# Antibody mutations at a site on a Campylobacter EcoRII C-terminal domain protein

A phenylalanine on a target helix was the most distinctive residue of the site, with both heavy-chain CDR-H2 and CDR-H3 of an antibody Fv resting against it. The target was a type II restriction endonuclease EcoRII C-terminal domain-containing protein from Campylobacter. All structures and binding effects described here were predicted by computation, and none was measured in a laboratory.

Target sequence: MGLGKIVDSILPSADAFSEFRNQCIIGSMKTTLRERWQEVVEEINRSNLPNIYLLTTDNNISENQIKQMREHNIILVVNKEVKDTFLNYRNVISFETYLTTNIPQVLKYWEDQNEH

Starting Fv: VH: EVQLVESGPALVKPTQTLTLTCSFSGFSLSTSDFIASWIRQPPGKALEWLALIMEMMGYRYITYSSSLKTRLTISKDTSKSQVVLTMTNMDPVDTATYYCARLIMDLAYAEFTIDLWGRGTLVTVSS VL: QPVLTQPPSASGTPGQRVTISCSGSSSIMRFYSISWYQQVPGTAPKLLIYGNSNRPSGVPDRFSGSKSATSASLAISGLQSEDEADYYCAAGGILLENAVVFGGGTKLTVL

Computed backbone of the complex, before any changes:
């Protein structure tokens, strides 16, 4: 499928991505963030992706990092405490939102297609 | 080493409420993300999932078997490192070995896997 | 009808390779990974395979798993008498109606 090693997940599947990549969630997981979000930017550009979801358990995230990630189409998935610190940033979502909104919307699209 | 120990009555009368406790040792429910579940197995029959409680990244999620959800309650006592299952209106068909389980989640796929099972406790429902 | 379907039994002789199948709906088989659990009679189940094909530490490499768009398979090579057990496939996910779904189980007899 051509995605690099920094991609940890393709929801709902690699087959779905080959069929219609814009209806998939492409995820990367990084326990400690620091500057490693830059690898994700390189993948978005190389593979012409609309975005990548970057999942992290890191509690030490700066506002400047969030602004930079937003400019590069990274959706950052964080714990509730970090989300509550950065409520005004549309590219920062909680783990709850990821599980209860983003993932269900993607799976509903594919279930409605009933092509399999 | 993490261990799960189920406790509760071996015998319950029809219509009574069953309360089962799962004690976690070697693992703190107050300081760690966790996923726990209850599964039962009637004698000679297949495994049946009952309930799940998850606390992950500040999100608490509880879900139940669709066929039994009106009878089930799962809860956590973080200070005692225990997970509790309550099942109402017991019937002889509910006779089974009840297992506590720890699960892990692949965060990127939101998928559950049971990585540790308790030894199970047999609950007989009879008058 | 169980959401995941397994043959009720399987058998083999020591040294043989045996496979146990697990089938389910297209939505489960396309979008969810399959795990396998071994249950020796009188004991609790234990995790044998997760993520379709991964073995946890301590599981012999003669156990292997695979999955296609329509089914999953557990293979046991070099069959041994202690492999006599019940084997369950399962899928688990937050979006499933039941968060963990087990197959009906396969009783493996070693002749």
């Amino acid at each position: 499928m051509g995605l690099g090693k920094i991609v940890d997940s393709i929801l709902p599947s690699a087959d779905a991505f080959s069929e219609f990549r814009n209806q998939c969630i492409i995820g990367s997981m990084k326990t400690t963030l620091r500057e490693r979000w830059q690898e994700v930017v390189e993948e978005i550009n190389r593979s012409n992706l609309p975005n990548i979801y970057l999942l992290t358990t890191d509690n030490n995230i700066s506002e400047n990092q969030i602004k930079q990630m937003r400019e590069h189409n990274i959706i950052l998935v964080v714990n509730k405490e970090v989300k509550d610190t950065f409520l005004n940033y549309r590219n920062v979502i909680s783990f709850e939102t990821y599980l209860t909104t983003n993932i269900p919307q993607v799976l509903k699209y594919w279930e409605d297609q009933n092509e399999h | 080493e993490v261990q799960l120990v189920e406790s509760g009555p071996a015998l319950v009368k029809p219509t009574q409420t069953l309360t089962l406790t799962c004690s976690f040792s070697g693992f703190s429910l107050s300081t760690s993300d966790f996923i726990a579940s209850w599964i039962r197995q009637p004698p000679g029959k297949a495994l049946e999932w009952l309930a799940l409680i998850m606390e992950m990244m500040g999100y608490r999620y509880i879900t139940y078997s669709s066929s039994l959800k009106t009878r089930l309650t799962i809860s956590k006592d973080t200070s005692k490192s225990q997970v509790v299952l309550t099942m109402t209106n017991m019937d002889p068909v509910d006779t089974a070995t009840y297992y506590c389980a720890r699960l892990i989640m692949d965060l990127a796929y939101a998928e559950f896997t049971i990585d540790l099972w308790g030894r199970g406790t047999l609950v007989t429902v009879s008058s | 009808q169980p959401v995941l379907t397994q043959p009720p039994s399987a058998s083999g002789t020591p040294g043989q390779r045996v496979t146990i199948s697990c089938s389910g709906s297209s939505s489960i088989m396309r979008f969810y990974s399959i795990s396998w659990y071994q249950q020796v009679p009188g004991t609790a189940p234990k995790l044998l395979i997760y993520g379709n094909s991964n073995r946890p530490s301590g599981v012999p490499d003669r156990f292997s798993g695979s999955k296609s768009a329509t089914s999953a398979s557990l293979a046991i090579s070099g069959l041994q008498s202690e492999d006599e057990a019940d084997y369950y496939c399962a899928a688990g996910g937050i979006l499933l109606e039941n968060a963990v779904v087990f197959g009906g189980g396969t009783k493996l007899t070693v002749l």

Numbering ran sequentially along each chain. In the starting design, heavy Met56, Met57 and Leu107 surrounded that phenylalanine, target Phe95. CDR-H3 also reached the target strand from Ser9 to Leu11, while the light chain lay mainly along the helical surface from target Leu99 to Trp110.

## Heavy Gly58→Ile

Our model suggested that heavy Gly58→Ile severely hindered recognition of the target. The CDR-H2 glycine had only grazed target Lys80, and the mutant yielded no reliable pose. A β-branched side chain may have been hard to accommodate beside heavy Met57, whose backbone hydrogen-bonded to that of target Lys80. The starting design remained the running best.

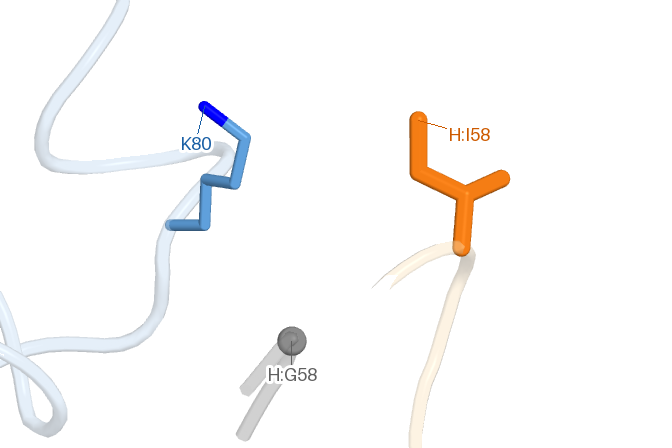
Heavy Gly58→Ile near target Lys80, overlaid on the earlier pose, with the old side chain gray, the new one orange and target residues blue. In every panel, a dashed line is a polar contact in that particular model; the description keeps to bonds found in a majority of the models.

## Heavy Tyr59→Thr + Ala108→Leu + Tyr109→Lys

Heavy Tyr59→Thr + Ala108→Leu + Tyr109→Lys amounted to a predicted setback. Heavy Tyr59 had lain against target Glu96, Leu99 and Thr100, and heavy Ala108 against target Ser9. Heavy Tyr109 had contacted target Ser9 and Leu11 and hydrogen-bonded to the Ile10 backbone. The mutant could not be placed with confidence. Removing both rings and putting a charge near nonpolar residues may have contributed, but the effects could not be separated. None of the mutations was kept.

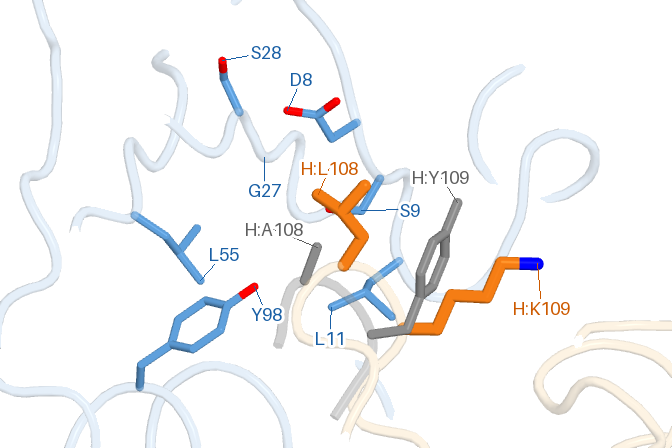
Heavy Ala108→Leu + Tyr109→Lys, overlaid on the earlier pose near target Ser9, Leu11, Leu55 and Tyr98.

## Light Ile94→Phe

Binding was modelled for light Ile94→Phe, which helped greatly. The CDR-L3 isoleucine had contacted target Leu99, whereas phenylalanine covered both Leu99 and Thr100. Heavy Met105 also gained contact with target Phe95. The broad ring probably buried more of the helix face and may have helped seat CDR-H3. This mutant became the running best.

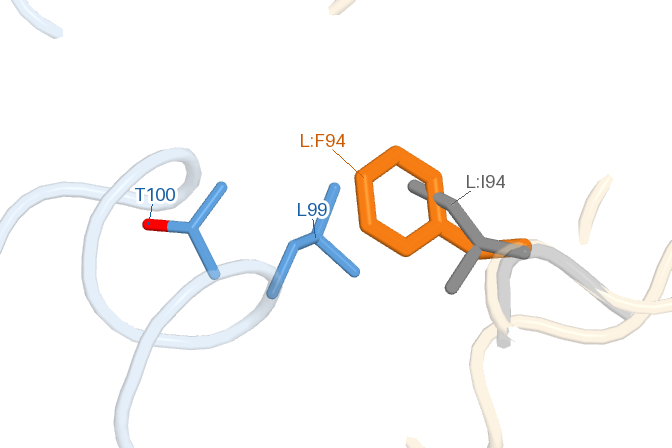
Light Ile94→Phe beside target Leu99 and Thr100.

## Heavy Ala108→Ile

For heavy Ala108→Ile, the computed result was worse than the running best. In that design, the alanine contacted target Leu55 and its backbone hydrogen-bonded to target Tyr98. Isoleucine preserved both interactions and also reached target Ser9, Gly27 and Ser28. The added contacts did not explain the decline, and alanine was retained.

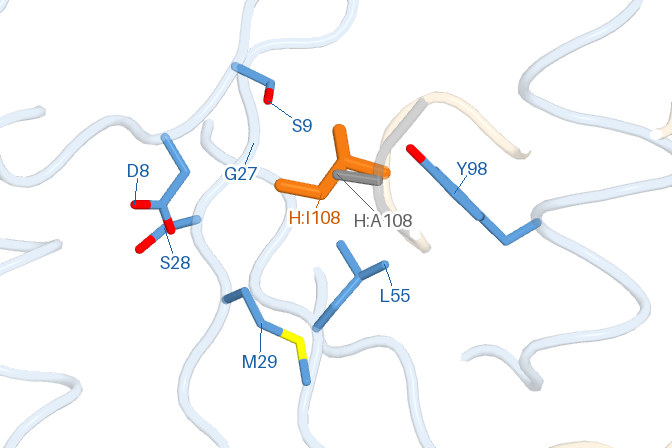
Heavy Ala108→Ile among target Ser9, Gly27, Ser28, Leu55 and Tyr98.

## Heavy Ala108→Ile + light Phe31→Leu + light Gly93→His

In the heavy Ala108→Ile + light Phe31→Leu + light Gly93→His mutant, predicted recognition of the target was better. Heavy Ile108 made the same contacts as it had alone. In CDR-L1, Leu31 kept the phenylalanine's contact with target Pro12 but exchanged Trp110 for Glu111. In CDR-L3, His93 brushed target Ile103 and Leu107, where glycine had made no consistent contact.

Because the isoleucine alone had been unfavorable, the gain appeared to depend on one or both light-chain mutations, possibly acting together with it. All three were carried forward.

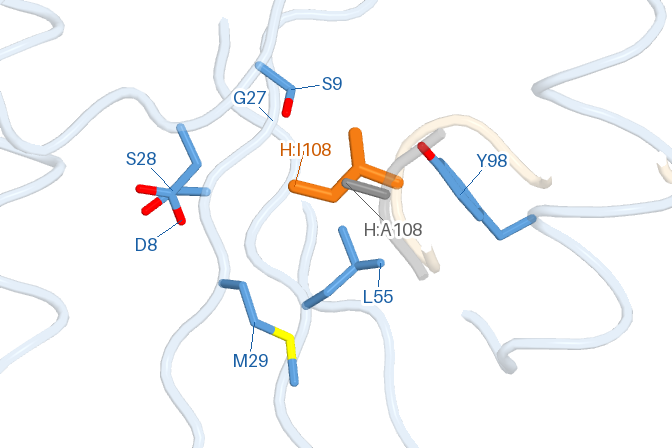
Heavy Ala108→Ile in the combined mutant, with target Ser9, Gly27, Ser28, Leu55 and Tyr98.

## Heavy Tyr109→Leu

Heavy Tyr109→Leu was predicted to improve on the running best. Tyrosine had contacted target Ser9, Ile10 and Leu11 and hydrogen-bonded to the Ile10 backbone. Leucine kept only the contacts with Ser9 and Leu11, so the hydrogen bond appeared dispensable. A compact aliphatic side chain may have fitted this strand more comfortably than a ring. The leucine was adopted.

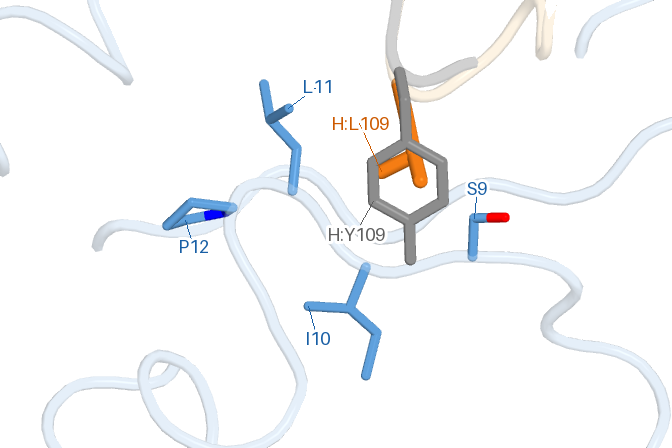
Heavy Tyr109→Leu along target Ser9, Ile10, Leu11 and Pro12.

## Heavy Gly58→Glu

The model suggested that heavy Gly58→Glu had little effect on recognition. Where glycine had scarcely reached target Lys80, glutamate contacted target Asn79 and hydrogen-bonded to the backbones of Lys80 and Glu81. However, its charge lay near the like charge of Glu81, and heavy Met57 lost its Asn79 contact and its backbone hydrogen bond to Lys80. Gains and losses probably cancelled. The position could thus accept a side chain, suggesting that isoleucine had been limited by its shape or nonpolar character. Glycine was kept.

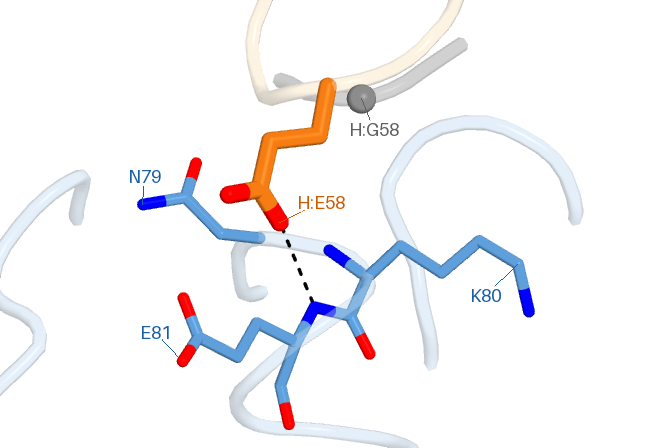
Heavy Gly58→Glu near target Asn79, Lys80 and Glu81.

## Light Ser26→Asn

Light Ser26→Asn was a neutral change in the prediction. Both residues made only glancing contact with target Asn114. Exchanging small polar side chains at the CDR-L1 rim probably altered little of the buried surface, and the running best was unchanged.

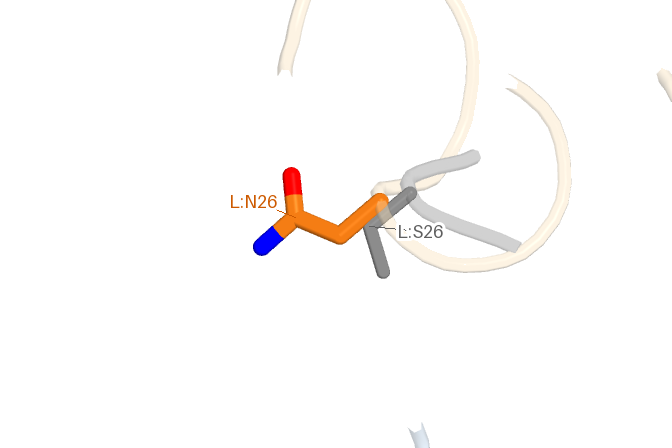
Light Ser26→Asn, with no target residue close enough to be drawn.

## Heavy Leu109→Phe

Binding was computed for heavy Leu109→Phe, which hurt it. Phenylalanine retained the leucine's contacts with target Ser9 and Leu11 and added Ile10. As with tyrosine, wider contact did not bring a better result, consistent with a preference for an aliphatic side chain beside heavy Ile108. Leucine stayed in place.

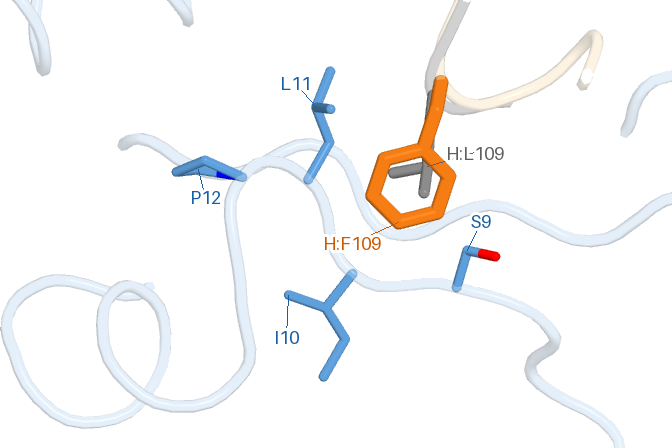
Heavy Leu109→Phe along target Ser9, Ile10, Leu11 and Pro12.

## Heavy Ile108→Phe + heavy Leu109→Tyr + light Leu95→Val

For heavy Ile108→Phe + heavy Leu109→Tyr + light Leu95→Val, the prediction was no appreciable difference. Heavy Phe108 kept target Ser9, Gly27, Leu55 and the hydrogen bond to Tyr98, lost Ser28, and added Ile10, Leu11, Ile25 and Ile26. Heavy Tyr109 restored the contact and backbone hydrogen bond with target Ile10.

The shorter light Val95 held target Pro104 and Leu107 but lost Ile103, while light Leu31 gained target Leu107. Broader nonpolar contact at heavy position 108 may have offset costs elsewhere, although no mutant tested this directly. The set was not adopted.

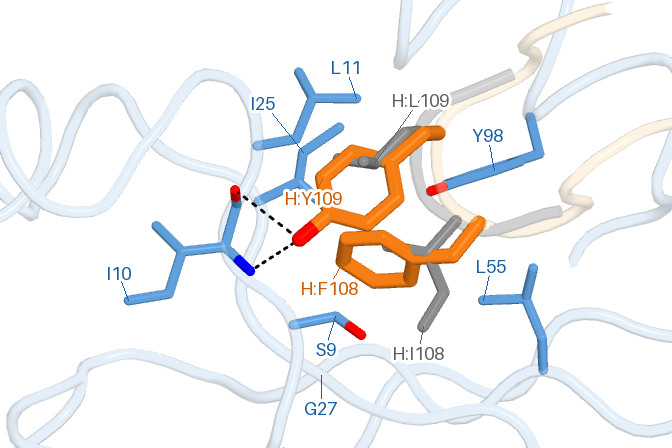
Heavy Ile108→Phe + Leu109→Tyr with target Ser9, Ile10, Leu11, Ile25, Gly27, Leu55 and Tyr98.

## Heavy Tyr59→Phe

In the heavy Tyr59→Phe mutant, predicted recognition was intact but no better. Both rings rested on target Glu96 and Leu99, which suggested that the hydroxyl contributed little. Tyrosine was retained.

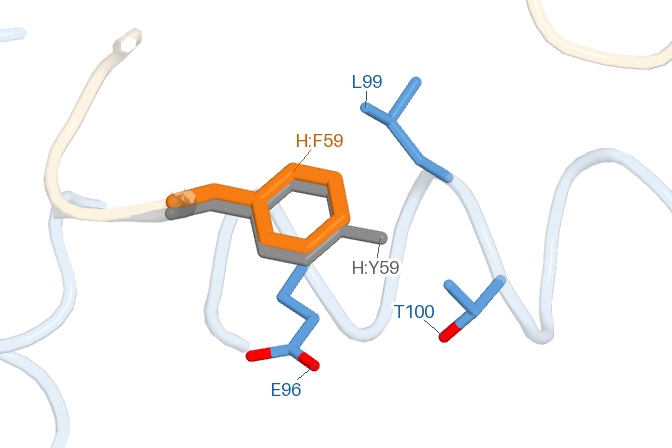
Heavy Tyr59→Phe beside target Glu96, Leu99 and Thr100.

## Heavy Ile108→Pro + heavy Leu109→Asp + light Ser27→Asn

Heavy Ile108→Pro + heavy Leu109→Asp + light Ser27→Asn produced a large predicted regression from the running best. Heavy Pro108 kept target Ser9 and gained contact and a backbone-to-backbone hydrogen bond with Ile10. It lost Gly27, Ser28, Leu55 and the hydrogen bond to Tyr98. Heavy Asp109 left target Ser9 and Leu11 for Ala14, hydrogen-bonding to its backbone, and heavy Leu107 lost target Met29.

Light Asn27 contacted and hydrogen-bonded to target Asn114, which serine had only skimmed, and heavy Tyr59 gained target Phe95. These additions probably could not make up for the lost nonpolar contacts of CDR-H3, though no mutation was tested alone. All three were discarded.

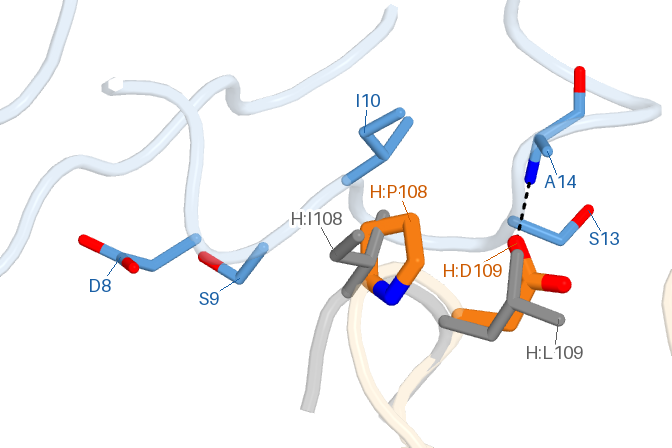
Heavy Ile108→Pro + Leu109→Asp near target Ser9, Ile10, Ser13 and Ala14, with the earlier binder overlaid on the new pose.

## Light Phe94→Glu

Our model indicated that light Phe94→Glu strongly hindered recognition. Glutamate still reached target Leu99 but lost Thr100, and the pose shifted. Heavy Met105 lost target Phe95 and Leu99, and light Arg30 lost its hydrogen bond to target Asn114. A carboxylate was probably costly to bury against the leucine. Together with the isoleucine comparison, this suggested that the ring helped position both chains. Phenylalanine was kept.

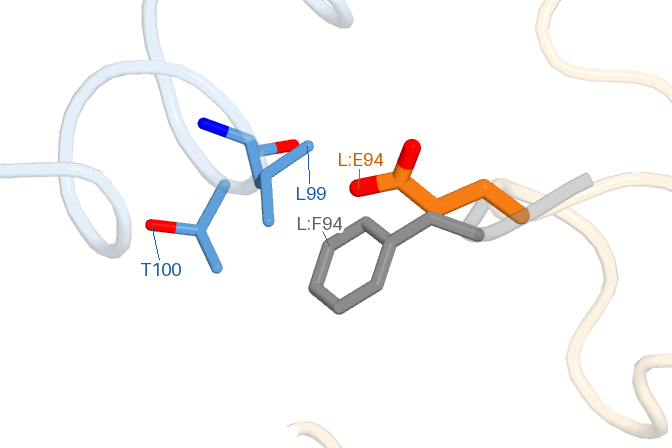
Light Phe94→Glu beside target Leu99 and Thr100.

## Heavy Leu107→Pro + heavy Leu109→Phe + light Leu31→Phe

Heavy Leu107→Pro + heavy Leu109→Phe + light Leu31→Phe was a major predicted setback. Heavy Leu107 had bridged target Met29 and Phe95, heavy Leu109 had contacted target Ser9 and Leu11, and light Leu31 had contacted target Pro12 and Glu111. No dependable pose emerged for the mutant. Heavy Phe109 had already been unfavorable alone, and proline may additionally have distorted CDR-H3, but the loss could not be apportioned. The running best stood.

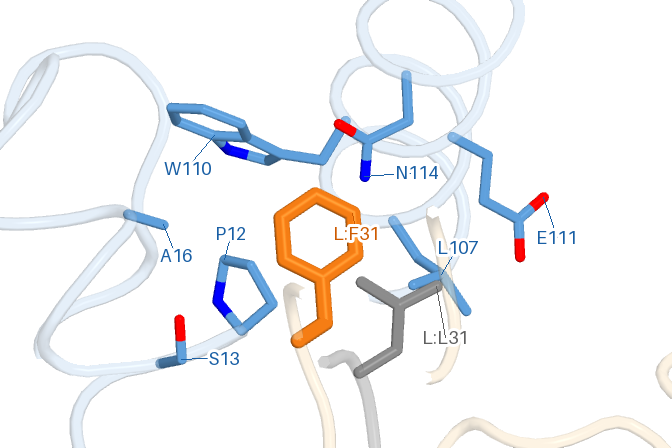
Light Leu31→Phe near target Pro12, Leu107, Trp110 and Glu111.

## The best design and the preferences of the site

The best design carried heavy Ala108→Ile + Tyr109→Leu and light Phe31→Leu + Gly93→His + Ile94→Phe. It was predicted to be far better than the start, with a confidently modelled interface.

Final Fv: VH: EVQLVESGPALVKPTQTLTLTCSFSGFSLSTSDFIASWIRQPPGKALEWLALIMEMMGYRYITYSSSLKTRLTISKDTSKSQVVLTMTNMDPVDTATYYCARLIMDLILAEFTIDLWGRGTLVTVSS VL: QPVLTQPPSASGTPGQRVTISCSGSSSIMRLYSISWYQQVPGTAPKLLIYGNSNRPSGVPDRFSGSKSATSASLAISGLQSEDEADYYCAAGHFLLENAVVFGGGTKLTVL

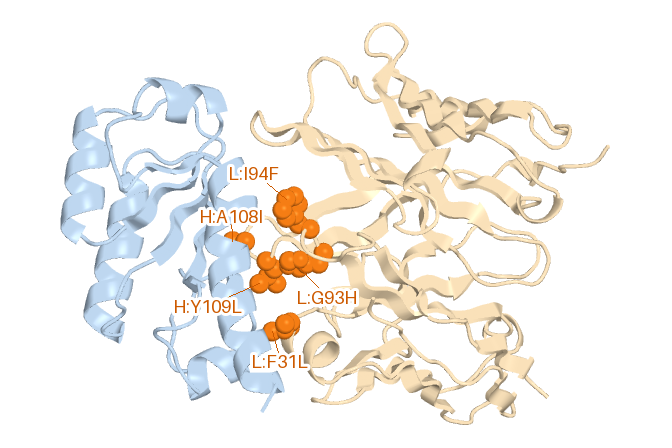
The whole final complex, with the target pale blue, the binder pale orange and side chains that differ from the start as orange spheres.

The predictions favored a largely nonpolar binding surface. The clearest preference was for phenylalanine at light position 94, over target Leu99 and Thr100. Heavy Met56, Met57, Met105 and Leu107 enclosed target Phe95, and light Leu95 covered target Ile103, Pro104 and Leu107, although none of these binder positions was mutated alone. Either aromatic ring tested at heavy position 59 served. At the rim, light Arg30 formed a salt bridge with target Glu19 and a hydrogen bond with Asn114.

Along the target strand, the predictions favored leucine over aromatic residues at heavy position 109. Isoleucine at heavy position 108 was part of an improvement only alongside light Leu31 and His93. The predictions argued against a negative charge at light position 94 and isoleucine at heavy position 58. Less directly, because the evidence came from combined mutants, they also argued against proline at heavy positions 107 and 108 and charged side chains at heavy position 109.